# Reading substitutions in a nanobody against a DUF1553 protein

Target, a DUF1553 domain-containing protein from Cytophagales (possibly a single domain of it): MLNDPMVLESARVLAQRLSLEKTTGDEKIEKAFRLILCRTPKDRELKILRQYYAGEKETFVAIPKKAVNLLAVGETPQAKLADKPAAAALMQTIMMLYNLEETIML

Starting binder, a 116-residue nanobody (VHH): QVQLVESGGGLVRTGGSLRLSCAASGSISRGNIMKWYRQAPGLQREWIATILNRNTVAYASSVEGRFTGSRENEETVYLYLNNLEPEDTAVYYCEVIIFGTLRSYWGQGTQVTVSS

Modelled complex:
């Protein structure tokens, strides 16, 4: 069972791992969904997640220091990432998916 | 510790509209999810909306198209209730889930009463 610091670090590690794959952002979101919720997302779920991700990425592009700070959480060594706003948005999306396991979004 | 306060409830006629507010005390520096629920007398609490960020809200089918959620900032969300019916009469509650915490926080609720 993860506590608060471990939950944040777990999300960062997964986001960084997925960010290194040669796949599209949509493919990364779907893979994160399948890893966390252990099923394929329905079309409505994927639409919501893509919209959420795009909104978060827009924020990190506007304020890059927020992305850098988020991706620095925890003690696990950081990956070298070409697109930190995208990775930070993916980490936020993973954090949101972690919370779906306890509460029903849809 | 975070405290939530819902407001904006009241008595309205069928077909009327209300805006509910949920405001957190203090600053929330982490990402969060804010959810709206309602509980009518003698019934179980019903999830009605989840506000993820400024542009992304998920709705229960019972309210989709009539209710609109929005986020002002990390601490404040709204729920616009339109075309209200007597069946919408309930206490409306807000819950916040702050990313990376082991806790969720609830408000005291705000009463919405829809008269015929």

The site is mostly helical. The starting binder's CDR2 lies against target I48, Q51, Y52 and E56, while its CDR3 reaches target D4, Q92, M95 and M96. Numbering runs sequentially along each chain and follows no antibody scheme.

All structures and outcomes here are computer predictions, not laboratory measurements. Each round makes substitutions in the binder and compares the variant with the parent sequence, the best design up to that point.

## Round 1: A58→I / L102→Q

What do a larger side chain in CDR2 and a more polar one in CDR3 do?

Result: The modelled interface improves greatly, and this variant becomes the parent sequence. Binder A58 only grazes target I48 and M105, whereas isoleucine packs against I48, plausibly because it can span the gap to this nonpolar neighbor. Binder L102 hardly reaches target L2, while glutamine rests on target M1.

Elsewhere, binder N55 settles on target G55 and binder E74 forms a salt bridge with target K66, though binder T56 stops packing on target I48 and Y52. The substitutions arrive together, so neither can take sole credit.

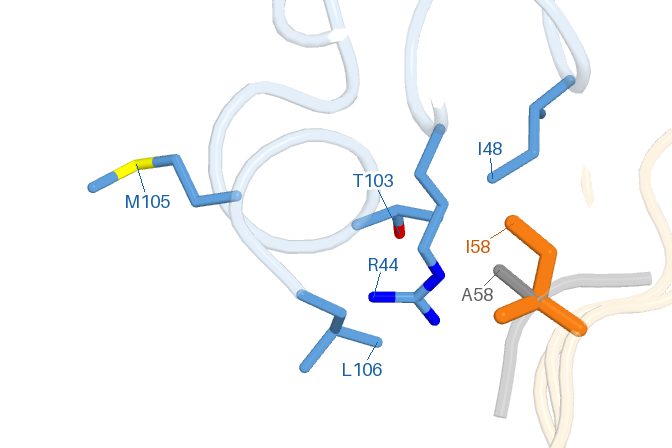
A58→I near target R44, I48 and M105, with the old side chain gray, the new one orange and target residues blue. The close-ups each come from a single predicted structure, whose polar contacts are dashed; only those that persist from model to model count as bonds in the text.

## Round 2: L52→F / N53→S

How does CDR2 respond to an aromatic ring beside a shortened polar side chain?

Result: The modelled interface deteriorates sharply, and the parent sequence stays. Binder L52 normally packs on target Y52 and M96. Binder N53 lies against that tyrosine and hydrogen-bonds to its backbone and to target E56. Serine may be too short to do the same, but the variant has no reliable pose in which to check.

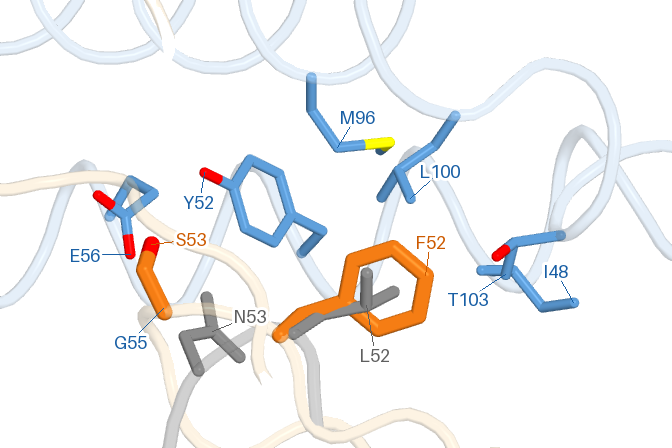
L52→F / N53→S laid onto the parent's pose, near target Y52, E56 and M96.

## Round 3: I33→A / I97→V

What follows from trimming an isoleucine in CDR1 and another in CDR3?

Result: The modelled interface improves, making this the new parent sequence. Binder I33 only brushes target M96, and alanine touches target T103 just as lightly. Valine at binder 97 keeps isoleucine's packing on target N99.

The backbones of binder G100 and T101 gain hydrogen bonds to target N99, while the salt bridge from binder E74 to target K66 disappears. Less bulk may let CDR3 settle closer.

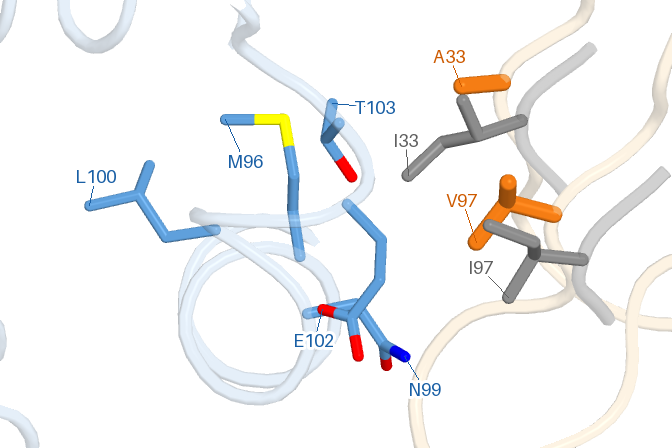
I33→A / I97→V near target M96, N99 and T103.

## Round 4: K35→L / T50→Y

What if leucine replaces a CDR1 lysine and tyrosine a CDR2 threonine?

Result: A large deterioration of the modelled interface leaves the parent sequence in place. Binder K35 and T50 hydrogen-bond to the backbone of target E102 and T103, respectively. Leucine makes no lasting contact, and tyrosine packs on target L100 and I104 instead. Binder T101 also loses its bond to target N99. The new packing apparently cannot repay the lost polar contacts.

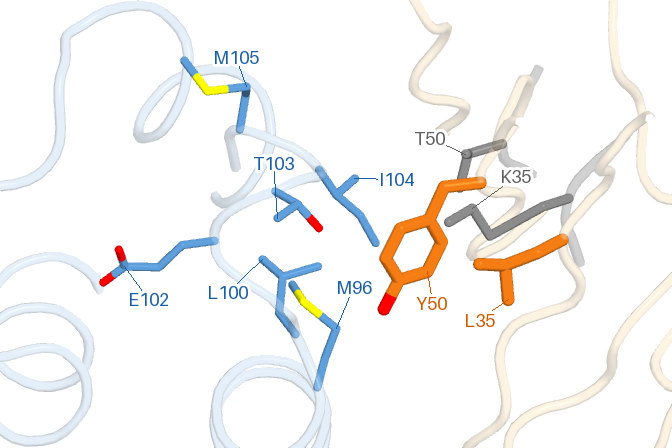
K35→L / T50→Y near target L100, E102, T103 and I104.

## Round 5: N53→A / Q102→L

What happens when amides in CDR2 and CDR3 become nonpolar?

Result: The modelled interface deteriorates, so neither substitution is kept. The binder docks differently: A53 meets target M6 instead of Y52 and E56, and L102 meets target R17 instead of M1. Alanine cannot supply asparagine's side-chain hydrogen bonds, which may help fix the parent's orientation.

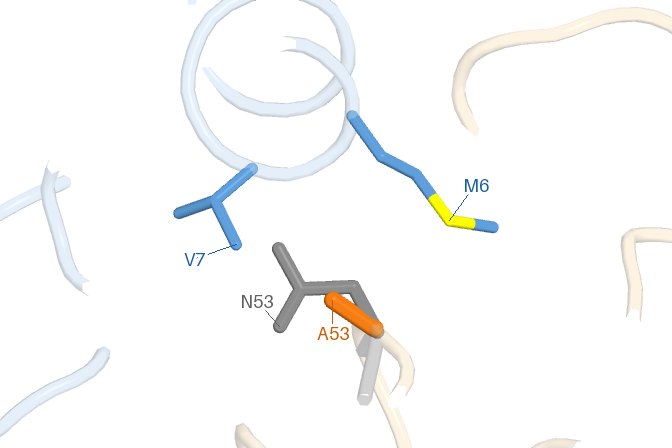
N53→A near target M6 and V7, with the old binder laid onto the new pose.

## Round 6: L52→D / V97→N

How do an acid in CDR2 and an amide in CDR3 compare with aliphatic side chains?

Result: The modelled interface deteriorates severely, and the parent sequence stands. No dependable pose emerges. In the parent, binder L52 sits against target Y52, M96 and T103, and binder V97 against target N99. Burying aspartate's charge on that largely nonpolar patch would probably be costly.

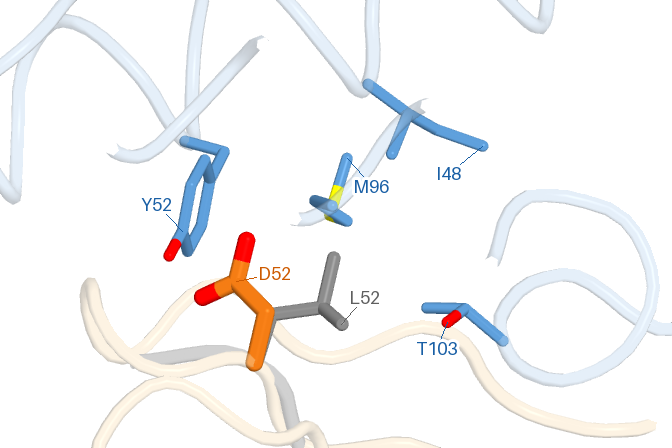
L52→D laid onto the parent's pose, near target Y52, M96 and T103.

## Round 7: R30→K / G31→L

What comes of exchanging positive side chains in CDR1 and enlarging the adjacent glycine?

Result: The pair is dropped, as the modelled interface deteriorates greatly. Binder R30 forms a salt bridge with target D4 and packs on target L8, whereas lysine ends up near the like charge of target K66. Binder G31 scarcely touches target Q92; leucine packs on target N3, Q92 and M95. Binder V97 loses target N99. Keeping a charge does not guarantee keeping its partner.

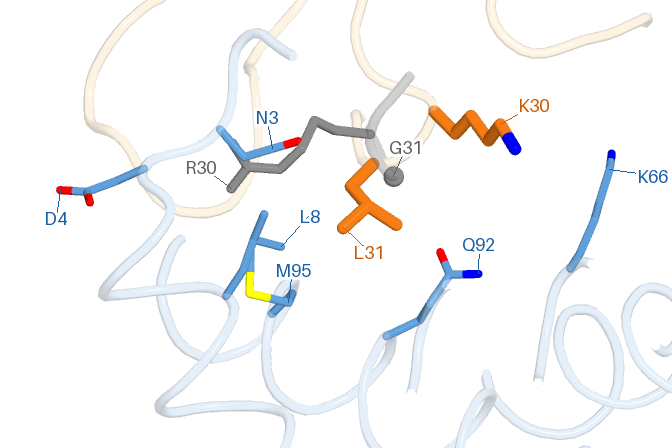
R30→K / G31→L near target D4, L8, K66 and Q92.

## Round 8: R30→S / K35→I

What is the effect of removing two positive charges from CDR1?

Result: The modelled interface deteriorates markedly, and the parent sequence remains. In a different pose, binder S30 lies on target T103 and binder I35 on target I48. Serine cannot reproduce arginine's salt bridge to target D4, nor isoleucine the lysine's bond to the target E102 backbone, which may explain the move.

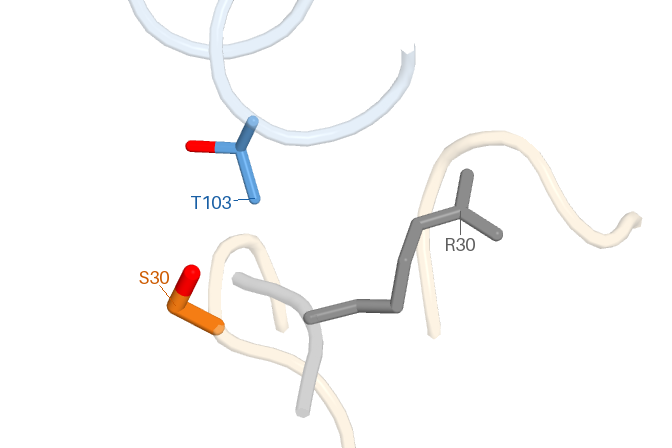
R30→S near target T103, with the old binder laid onto the new pose.

## Round 9: N53→S / I58→F

How does CDR2 fare with serine at 53 and phenylalanine at 58?

Result: There is a steep deterioration in the modelled interface, and nothing is carried forward. The variant cannot be placed with confidence. Binder I58 packs on target I48 and I104 in the parent, where a ring might fit poorly. However, N53→S also appears in round 2, so lost bonds to target Y52 and E56 could account for both outcomes.

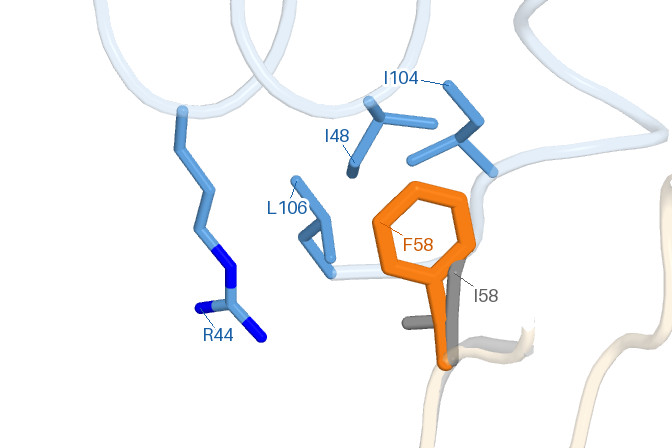
I58→F laid onto the parent's pose, near target R44, I48 and I104.

## Round 10: K35→L / T101→R

What if CDR1 gives up a positive charge while CDR3 acquires one?

Result: The parent sequence stays, because the modelled interface deteriorates heavily. The pose changes, leaving binder L35 just touching target I48 and binder R101 just touching target K42. These glancing contacts seem poor replacements for the hydrogen bonds from binder K35 to target E102 and from the binder T101 backbone to target N99.

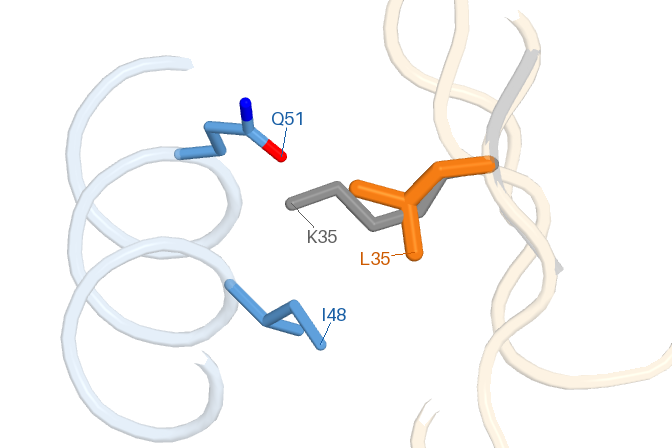
K35→L near target I48 and Q51, with the old binder laid onto the new pose.

## Round 11: N53→I / T56→Y

What do bulkier, more hydrophobic residues do in CDR2?

Result: The modelled interface deteriorates substantially, and the variant is set aside. Binder N53 and T56 both hydrogen-bond to the target Y52 backbone in the parent, with T56 also resting on target Q51. In a shifted pose, isoleucine packs on target I48, Y52 and M96, while tyrosine bonds to target E45 and packs on target E45, I48 and L100.

Binder R30 trades target D4 and L8 for target E56, and binder L52 leaves target Y52. The fresh contacts seem to come at the expense of better ones.

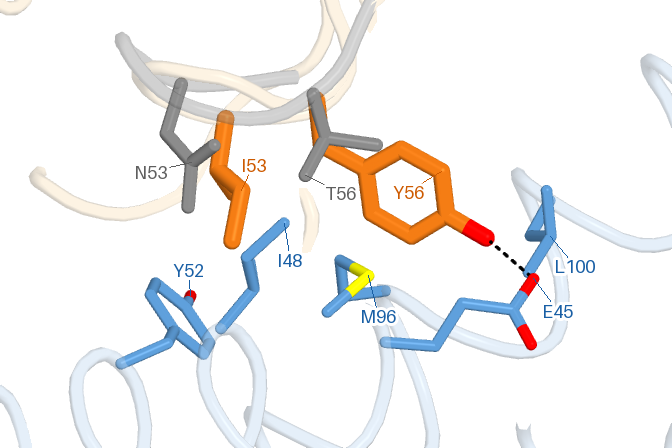
N53→I / T56→Y near target E45, I48 and Y52, with the old binder laid onto the new pose.

## Round 12: T56→I / V97→A

What follows from isoleucine in CDR2 and a smaller side chain in CDR3?

Result: The modelled interface deteriorates sharply, leaving the parent sequence unchanged. No trustworthy pose is found. Isoleucine is branched like binder T56 but lacks a hydroxyl to offer the target Y52 backbone, and alanine may fall short of target N99, where binder V97 packs.

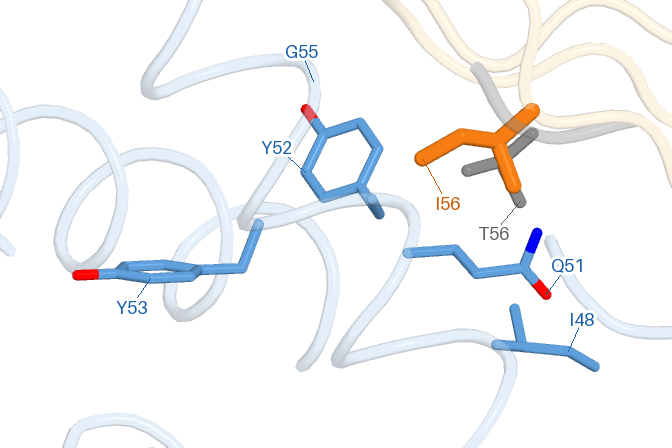
T56→I laid onto the parent's pose, near target Q51, Y52 and G55.

## Round 13: N53→G / T56→I

How does the same CDR2 isoleucine behave with glycine nearby?

Result: A major deterioration of the modelled interface rules this pair out. The pose shifts. Binder G53 makes only faint contact with target Y52 and E56, and binder I56 packs on target Q51 and Y52 without threonine's hydrogen bond. Binder R30 also loses target D4 and L8, suggesting that CDR2's polar bonds help position the other loops.

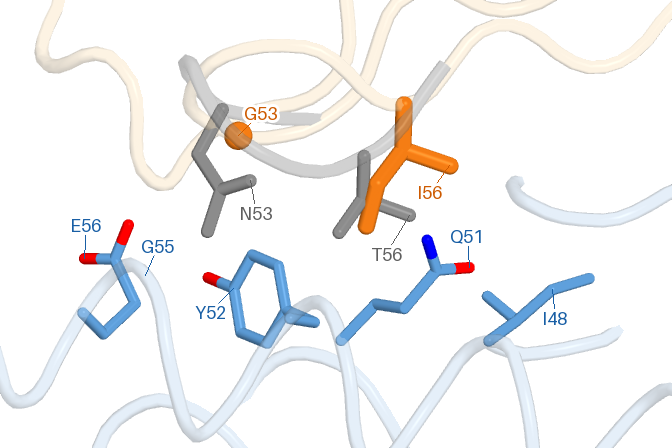
N53→G / T56→I near target Q51, Y52 and E56.

## Round 14: R30→N / F99→K

What happens with asparagine in CDR1 and lysine in place of a CDR3 ring?

Result: The modelled interface deteriorates greatly, and the parent sequence is retained. The variant's placement is uncertain. Binder F99 normally packs against target Y52, M95, M96 and T103, a surface likely to suit a ring better than a charge. Asparagine also cannot form binder R30's salt bridge to target D4.

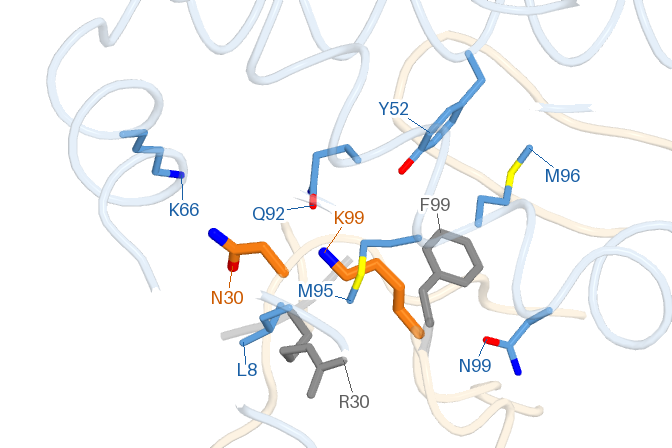
R30→N / F99→K laid onto the parent's pose, near target L8, Y52, M95 and M96.

## Round 15: T56→I / R103→L

What if a CDR2 threonine and a CDR3 arginine both turn aliphatic?

Result: Neither change is kept, since the modelled interface deteriorates severely. Binder R103 pairs with target D4, whereas leucine finds no steady partner. In a different pose, binder I56 lies on target Y52 and M96, without the bond to the Y52 backbone. Either polar loss could be responsible.

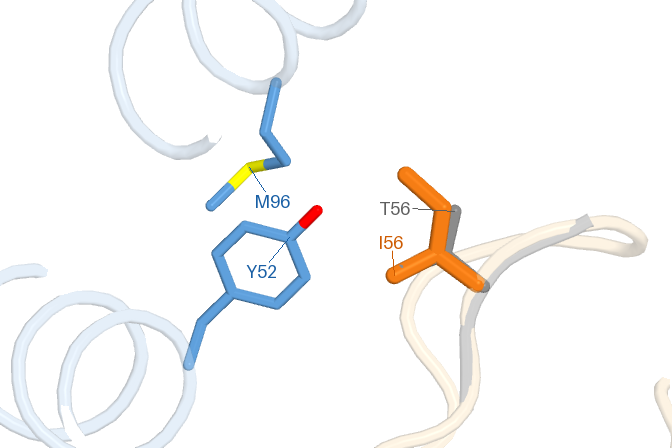
T56→I near target Y52 and M96, with the old binder laid onto the new pose.

## Round 16: N53→T / T56→F

How does CDR2 take threonine at 53 and phenylalanine at 56?

Result: The modelled interface suffers a large deterioration, and the parent sequence holds. No convincing pose appears. Threonine is polar but may lack binder N53's reach to target Y52 and E56, and phenylalanine has no hydroxyl to replace that of binder T56.

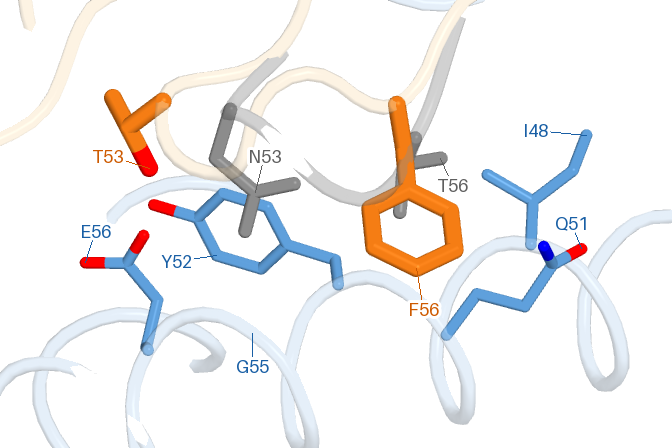
N53→T / T56→F laid onto the parent's pose, near target Q51, Y52 and E56.

## Round 17: L52→F / G100→L

What does added bulk do in CDR2 and at a CDR3 glycine?

Result: The modelled interface deteriorates, and the parent sequence continues. Binder F52 keeps leucine's contacts with target Y52, M96 and T103, so a ring can be accommodated. Binder L100 packs on target L8 but loses glycine's backbone bond to target N99.

Binder R30 moves from target D4 and L8 to target E56 and T59, and binder V97 loses target N99. The new leucine may displace the arginine, though this pairing cannot prove it.

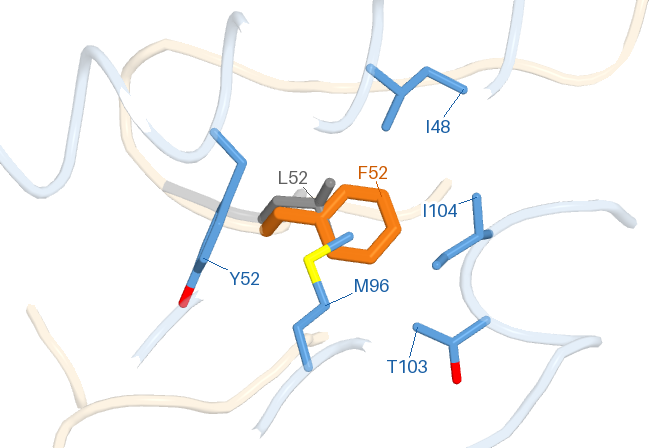
L52→F near target Y52, M96 and T103.

## Round 18: T50→A / T56→K

What comes of replacing two CDR2 threonines with alanine and lysine?

Result: The modelled interface deteriorates steeply, so the parent sequence stays. There is no reliable pose to inspect. Binder T50 and T56 bond to the backbone of target T103 and Y52, respectively. Alanine has no polar group, and lysine's probably lies too far out.

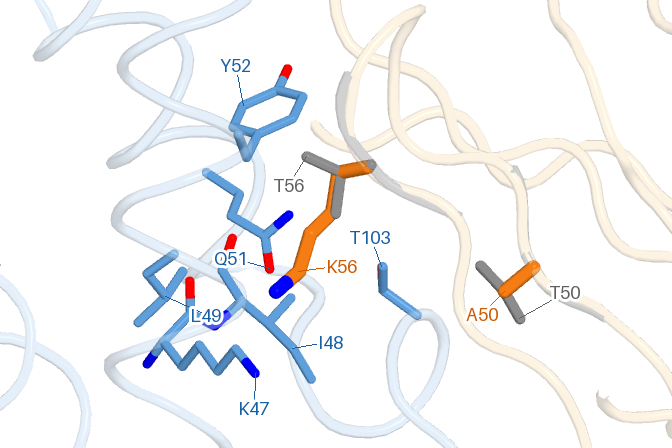
T50→A / T56→K laid onto the parent's pose, near target Q51, Y52 and T103.

## Round 19: R30→S / G100→E

What is the effect of serine in CDR1 together with glutamate in CDR3?

Result: The modelled interface deteriorates markedly, and the pair is discarded. The variant has no well-defined pose. Serine removes the charge that binder R30 offers target D4, while glutamate may disturb the backbone bond from binder G100 to target N99.

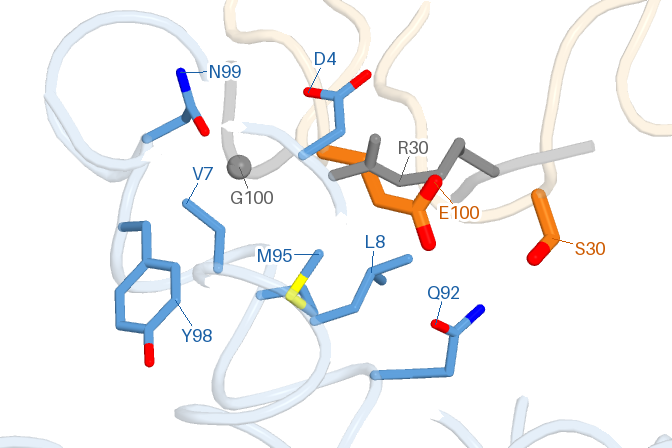
R30→S / G100→E laid onto the parent's pose, near target D4, L8 and N99.

## The resulting design

The best design comes from round 3 and carries I33→A / A58→I / I97→V / L102→Q. Its modelled interface is confidently predicted and greatly improved over the start.

Final binder: QVQLVESGGGLVRTGGSLRLSCAASGSISRGNAMKWYRQAPGLQREWIATILNRNTVIYASSVEGRFTGSRENEETVYLYLNNLEPEDTAVYYCEVVIFGTQRSYWGQGTQVTVSS

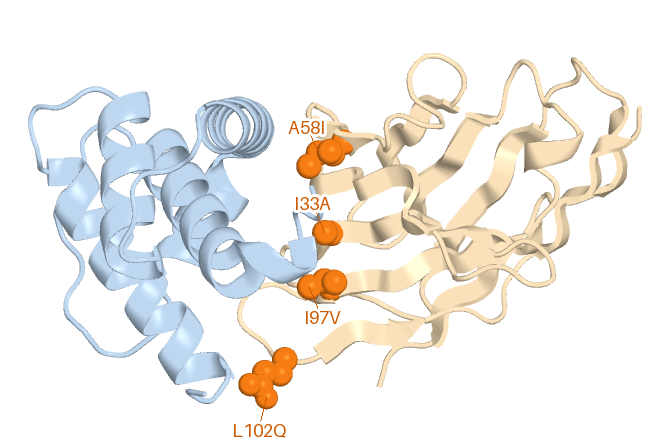
The whole final complex, with the target pale blue, the binder pale orange and side chains that differ from the start as orange spheres.

## What this target wants from a binder

The predictions favor a hydrophobic core, with binder L52 and F99 on the patch around target Y52, M96 and T103, and binder I58 against target I48 and I104. Small side chains suit binder 33 and 97, and glutamine at 102 rests on target M1.

Around this core they favor precisely placed polar groups. Binder N53 and T56 bond to the target Y52 backbone, with N53 also reaching target E56. Binder K35 and T50 hold the backbone of target E102 and T103, the backbones of binder G100 and T101 meet target N99, and binder R30 and R103 pair with target D4.

The predictions disfavor charge in the core, larger residues at binder 100, and trading these polar contacts for extra packing. Every variant that alters binder R30, K35, N53 or T56 fares worse, but all substitutions come in pairs, so the contribution of each position remains an inference.